# Fitting a minibinder to a response regulator's helix and loop

The site on this response regulatory domain-containing protein from the Terrabacteria group poses a mixed chemical problem. Greasy side chains sit beside charged glutamates on a helix, next to a loop that combines prolines with polar groups. A 90-residue minibinder has to accommodate both kinds of surface.

Target sequence: MSNKSILLIEYEANMREVLYISLTEIGGWKVTLADSIQKGIDLFMAIRPNAILLDTSTPETDALIFIEQLKQYSISQCIPILLITARASWFTPKELQQMGFAGAITKPFNPSTLPTQLSQLLGWSNNHVDH

Starting binder: GEEEIREIISENYTVIRLAMRRAKDKKDRADRVAFLLAQIFARAFGDDEEYYEEYEEEFEEFIEEMAELVDVDEEELRDLFIEFMKEFRR

A model of the two together, with the target as the first chain:
């Protein structure tokens, strides 16, 4: 069932549009857009997404600020956060987990296959996500 | 090569078409399509200038064909594409 919803936090308009089209048209998901961390936090409180995608050029700072602010709300503990970054290869999976992220997507990406990649990272590829 | 370029564009045709249709005007359309193409090509072929020099004629023909398809100025599309490709350098 693809009733999943994603909160996308992306500052750059062109990248936000590419991601939106890929995730909605190919992925079939509901996508809510935020163009800043603060707007993302406000929308998170209103919509309770199934996943958050955060694109930032400074993941060690922006991402930690985002996570720290979300910690104030207990419901945030169950929602996976994925990084979108040109520097994904700089982090091991363990380092990402210690920072509070479920995984990372490297920029540039292929818009036609991005939803498949995202499903695999989130365990949404349908039948085998129970742990 | 030329076949690889055609394959990756065909794979992403739906995304390209939607980006073009969501544009407000011709300038916005060139910007959106150029960025999307840069994203697709950088992922598929990297940002290695030697690769793009080796297939320069194929890229030039592709830019010309795409500009006609999406109804934008060829030089504007090429310049934007090159500019956005620089943004994907490692």

All structures and binding changes here come from computer predictions, and none is measured. Each mutant is compared with the working design, the best so far, and substitutions always refer to the binder.

## The proline loop

Would Q39M/F88Y outcompete the starting design? No, it is predicted to lose. The binder's Gln39, on helix 2, rests against target Pro108 and Phe109 and hydrogen-bonds to the latter's backbone. Methionine gives up that bond while also reaching target Met15 and Pro111. Tyrosine at 88, on helix 4, keeps phenylalanine's contact with target Pro108. Either substitution could be responsible.

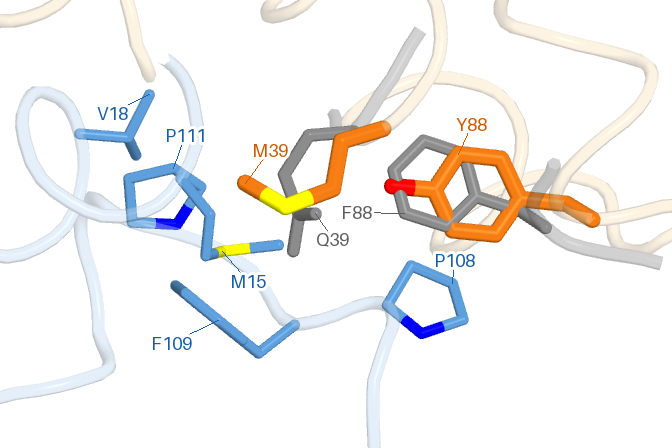
Q39M/F88Y near target Met15, Pro108, Phe109 and Pro111, with old side chains gray, new ones orange and target residues blue. Throughout, dashed lines are the polar contacts of just the one model drawn; some don't hold up in repeat predictions, and the text doesn't count them.

Is E11L/Q39Y a gain, a loss or a wash? A large predicted loss, with no reliable placement of the binder. Its Glu11, on helix 1, only grazes target Asn110 and Ser112 beforehand. Leucine may suit that polar edge poorly, or tyrosine at 39 may crowd the loop.

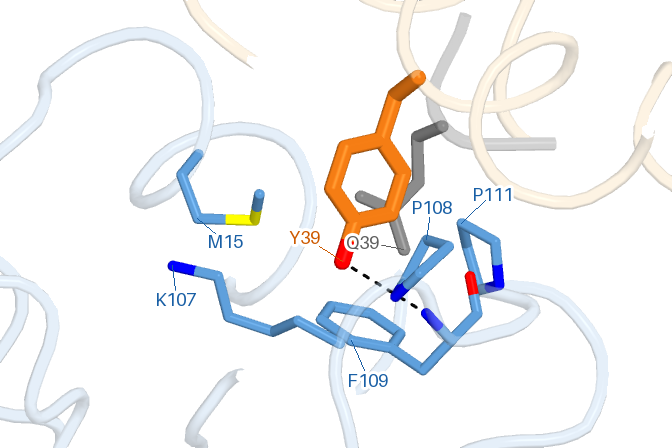
Q39Y beside target Pro108, Phe109 and Pro111.

## Along the target helix

Is complex formation favoured or disfavoured by T14K/A19V? Favoured, in the model. On binder helix 1, Thr14 has no steady partner, whereas lysine hydrogen-bonds to the backbone of target Glu25. Valine at 19 settles against target Ile21, which alanine merely brushes. Both plausibly help, although binder Arg32 loses its snug fit against target Glu17. This becomes the working design.

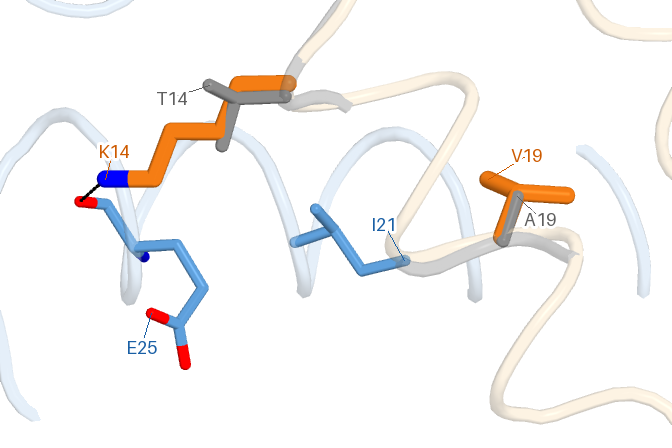
T14K/A19V with target Ile21 and Glu25.

Is D31L/F35Q/F88R likely to make the binder stickier? No, predicted binding is far weaker and the pose uncertain. Leucine cannot reproduce binder Asp31's hydrogen bond to target Asn14. Glutamine replaces the binder's Phe35 ring, which covers target Asn14, Met15 and Val18, and arginine brings charge near target Met15 and Pro108. Each is a plausible mismatch.

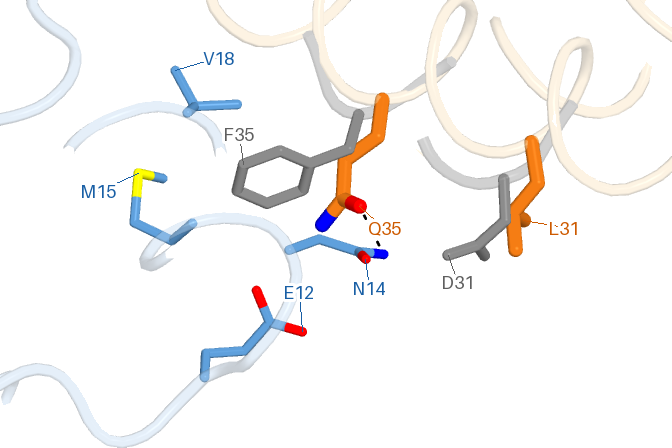
D31L and F35Q near target Asn14, Met15 and Val18.

Would R22K/F84W beat the working design? No, it is expected to lose badly. Binder Arg22 forms a salt bridge with target Glu17 and lies against Tyr20 and Ile21. Lysine only touches that glutamate, suggesting that positive charge alone is insufficient. Tryptophan at 84, like phenylalanine, just skims the target, and binder Glu11 loses a hydrogen bond to target Ser112.

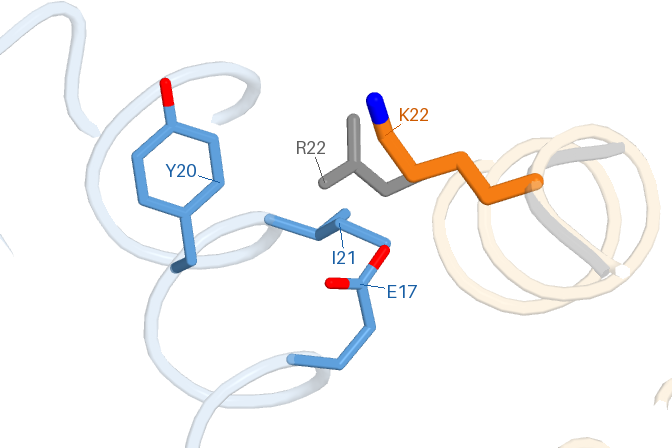
R22K beside target Glu17, Tyr20 and Ile21.

Does L18Y/A42F come out ahead, behind or level? Far behind in the prediction, with no dependable docking. Binder Leu18 ordinarily leans on target Ile21 and Glu25, and binder Ala42 on target Pro108. One or both aromatic replacements may be too bulky.

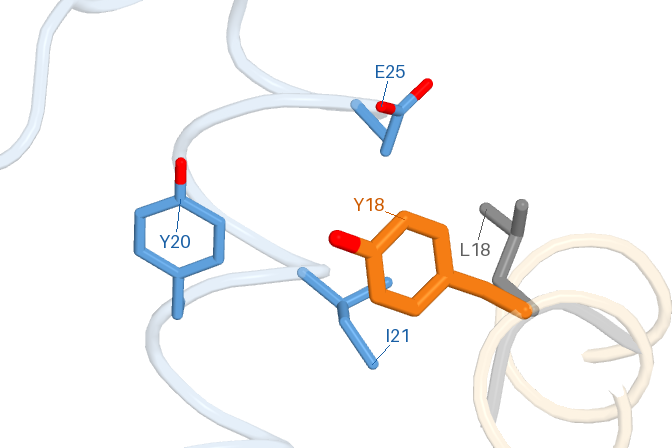
L18Y near target Tyr20, Ile21 and Glu25.

## The loop and its helical neighbours

Does I8Y/R43L favour or disfavour the complex? Neither, by the computation. Tyrosine at 8 meets target Asn110 more fully than isoleucine does. Leucine at 43 covers target Pro108, Phe109 and Asn110 just as arginine does, so charge seems dispensable there. Binder Arg32 regains its fit against target Glu17, but Gln39 loses its hydrogen bond and Ile40 leaves target Pro111. The changes may cancel, and neither substitution is kept.

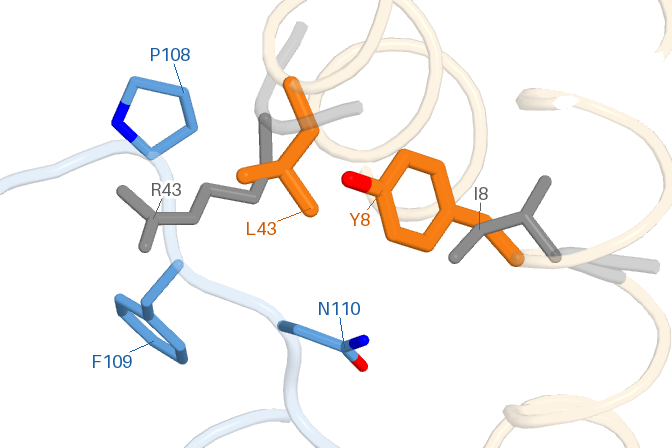
I8Y/R43L around target Pro108, Phe109 and Asn110.

Should Q39E/F88I tighten the binder's hold? No, the modelled hold is weaker. Glutamate at 39 preserves the backbone hydrogen bond but otherwise pulls away from target Phe109, and its charge may be unwelcome on this greasy patch. Isoleucine at 88 reaches target Pro108, which phenylalanine by now only grazes, while binder Val19 loses target Ile21.

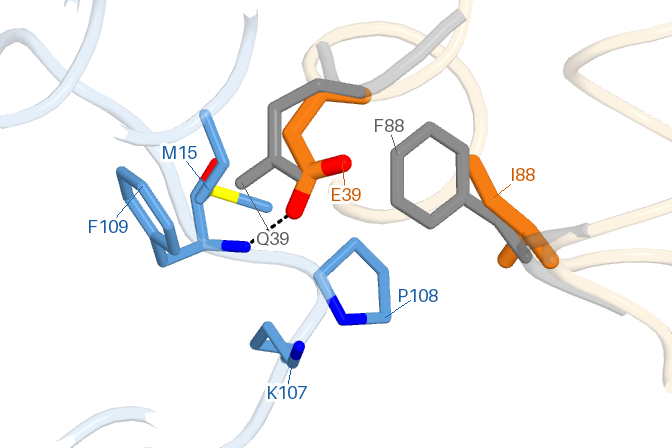
Q39E/F88I near target Met15, Pro108 and Phe109.

Could E11D/R22Q outcompete the working design? No, it is predicted to fall far short. The shorter aspartate loses binder Glu11's hydrogen bond to target Ser112. Glutamine at 22 touches target Glu17 without a salt bridge and lets go of Tyr20 and Ile21, much as lysine does. Binder Val19 also slips off target Ile21.

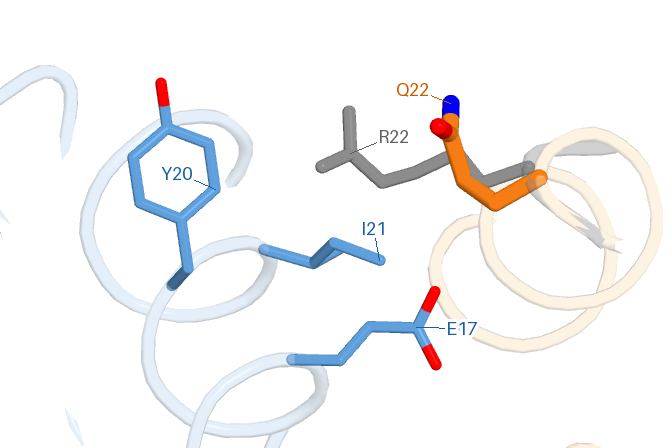
R22Q with target Glu17, Tyr20 and Ile21.

Gain, loss or wash for L18V/R43Y? A predicted gain. Valine at 18 keeps leucine's partners, target Ile21 and Glu25, and tyrosine at 43 keeps arginine's, target Pro108, Phe109 and Asn110. Binder Glu11 even loses its bond to target Ser112, so the contacts don't explain the improvement. An aromatic ring may simply sit well against proline. Both substitutions join the working design.

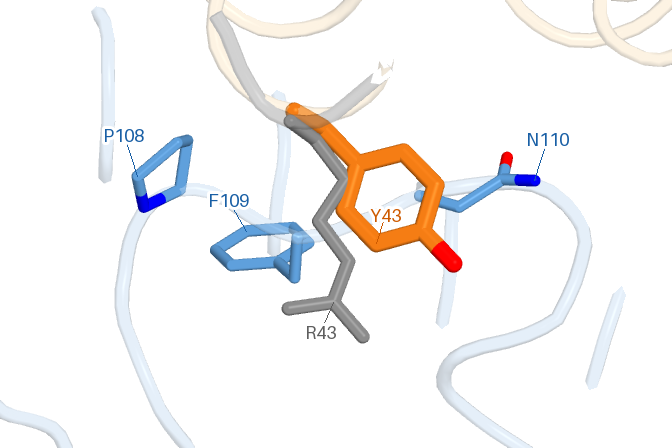
R43Y against target Pro108, Phe109 and Asn110.

Is association favoured or disfavoured by E11K/Q39E? Strongly disfavoured, the model says. Binder Glu11 now hydrogen-bonds to target Asn110, whereas lysine loses that bond and only brushes Ser112. Glutamate at 39 retains glutamine's contacts, hydrogen bond included. The lost bond, an acid against the loop, or both could account for the drop.

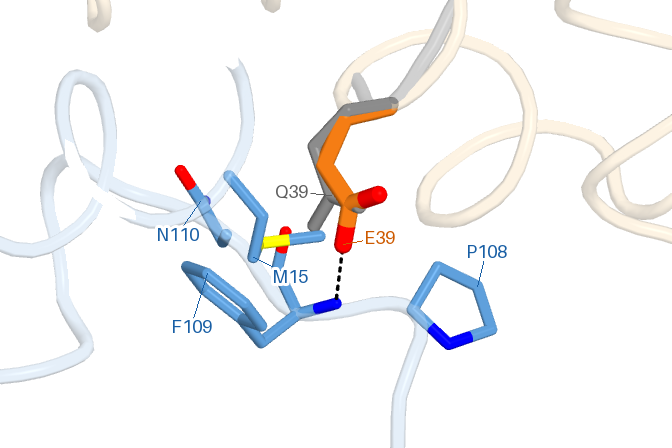
Q39E near target Pro108, Phe109 and Asn110.

## Outside the contact surface

Is E2Q/F59E likely to make the binder stickier? No, predicted binding is about unchanged. Neither position, on binder helices 1 and 3, touches the target steadily before or after. Binder Ile40 loses target Pro111 at no evident cost, and the working design stands.

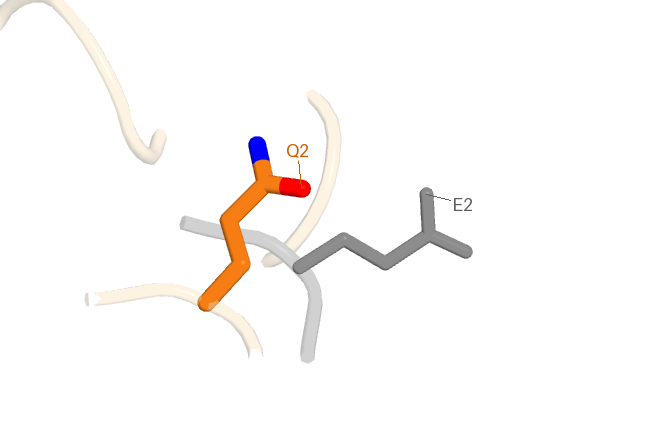
E2Q, with no target residue close enough to draw.

## Across the helix and loop

Would R22Y/A42F/Y43D win against the working design? No, it is expected to lose heavily, and its position on the target is unresolved. It removes the salt bridge to target Glu17, puts a large ring where alanine meets target Pro108, and trades the ring at 43 for a short acid. Their separate costs are unknown.

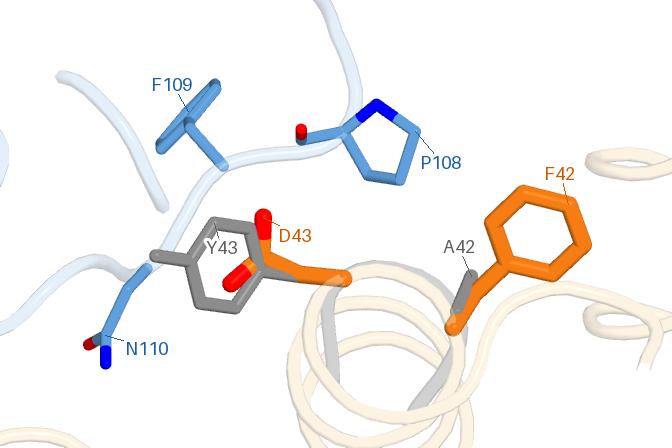
A42F and Y43D near target Pro108, Phe109 and Asn110.

Is R22I/Y43F a step up, down or sideways? Down, by prediction. Phenylalanine at 43 preserves tyrosine's loop contacts, but isoleucine at 22 keeps only a touch on target Glu17. Binder Val15 also loses target Ile26 and Pro111, and Val19 loses Ile21. Losing the arginine may unsettle helix 1.

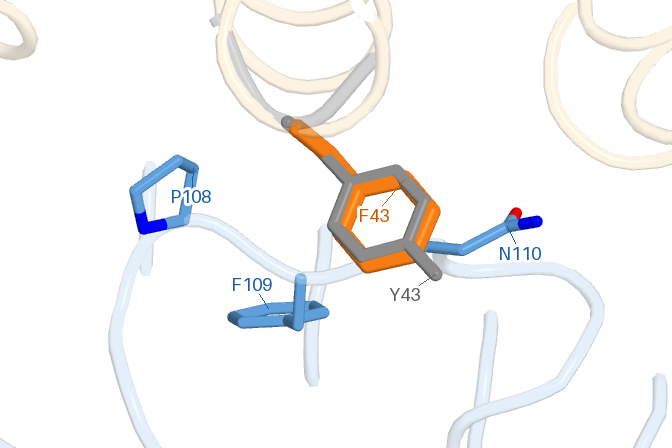
Y43F beside target Pro108, Phe109 and Asn110.

Does F35Y/Y43M help or hinder complex formation? It hinders it, in the model. Tyrosine at 35 still covers target Asn14, Met15 and Val18, and methionine at 43 still spans the loop. Binder Phe88 gains target Pro108 while Ile40 loses Pro111. These contacts give no clear cause, though a partly buried hydroxyl at 35 or the missing ring at 43 could matter.

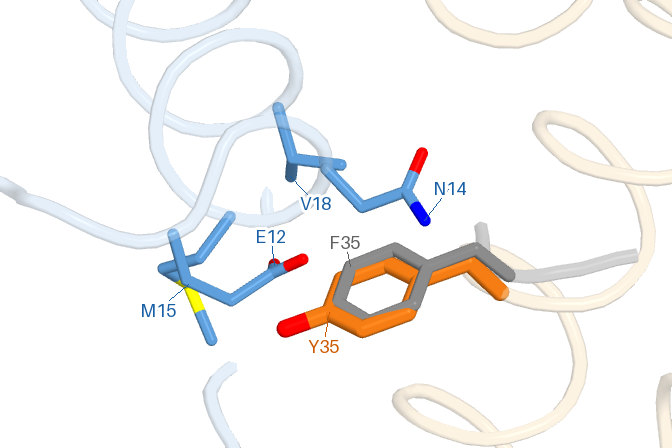
F35Y near target Asn14, Met15 and Val18.

Should V18H/R78E make the binder cling harder? No, the computed grip is much the same. Histidine at 18 meets target Ile21 and Glu25 as valine does, suggesting some tolerance there. Position 78, on binder helix 4, has no steady partner with either charge. Neither substitution is kept.

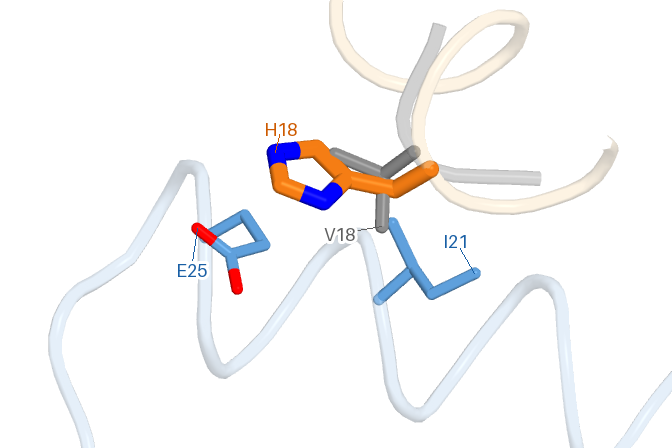
V18H with target Ile21 and Glu25.

Would V15I/V19L/Q39L outcompete the working design? Yes, it is predicted to. Isoleucine at 15 adds target Ser22 to valine's partners, Ile21, Ile26 and Pro111, and leucine at 19 stays on target Ile21. Leucine at 39 gives up the backbone hydrogen bond, keeps target Pro108 and Phe109, and reaches Pro111, which binder Ile40 leaves. Binder Lys14 gains a salt bridge to target Glu25, and Arg32 nestles against target Glu17 as Arg22 eases off while keeping its bridge. Fuller hydrophobic coverage is a plausible reason, but no single substitution can be credited. All three are kept.

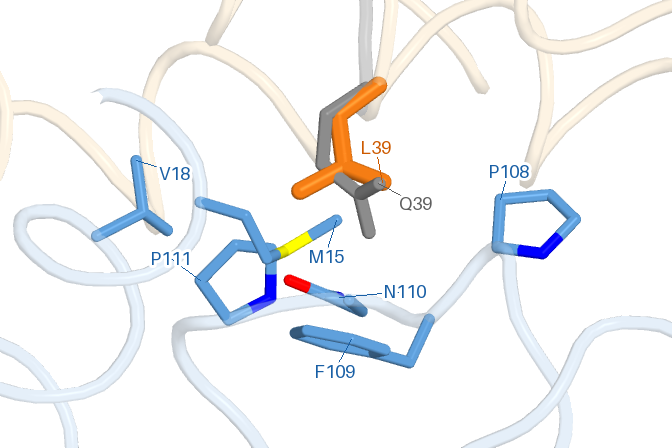
Q39L near target Pro108, Phe109 and Pro111.

## What this target wants

The best design overall carries T14K/V15I/L18V/A19L/Q39L/R43Y. Its modelled interface is confident, and its predicted binding is far better than the starting design's.

Final binder: GEEEIREIISENYKIIRVLMRRAKDKKDRADRVAFLLALIFAYAFGDDEEYYEEYEEEFEEFIEEMAELVDVDEEELRDLFIEFMKEFRR

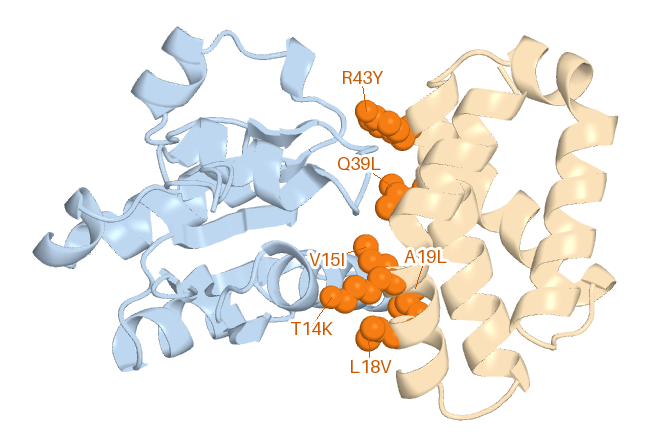
The final complex, with the target pale blue, the binder pale orange and side chains that differ from the start as orange spheres.

The predictions favour a hydrophobic centre. Aliphatic side chains at binder positions 15, 18 and 19 gather around target Ile21, while Phe35 and Leu36 cover target Val18. Against the proline loop, the preferred combination is leucine at 39, a small alanine at 42 and tyrosine at 43.

Around that centre, the predictions favour matched polar partners: binder Arg22 and Arg32 for target Glu17, Lys14 for target Glu25, Asp31 for target Asn14, and Glu11 and Asn12 for the target's Asn110 and Ser112 edge.

Because substitutions come in groups, the cautions are inferences. Avoid replacing binder Arg22, Glu11 or Phe35, putting an acid at 39 or 43, or placing a bulky ring at 39 or 42, since every mutant that does so is predicted to bind less well.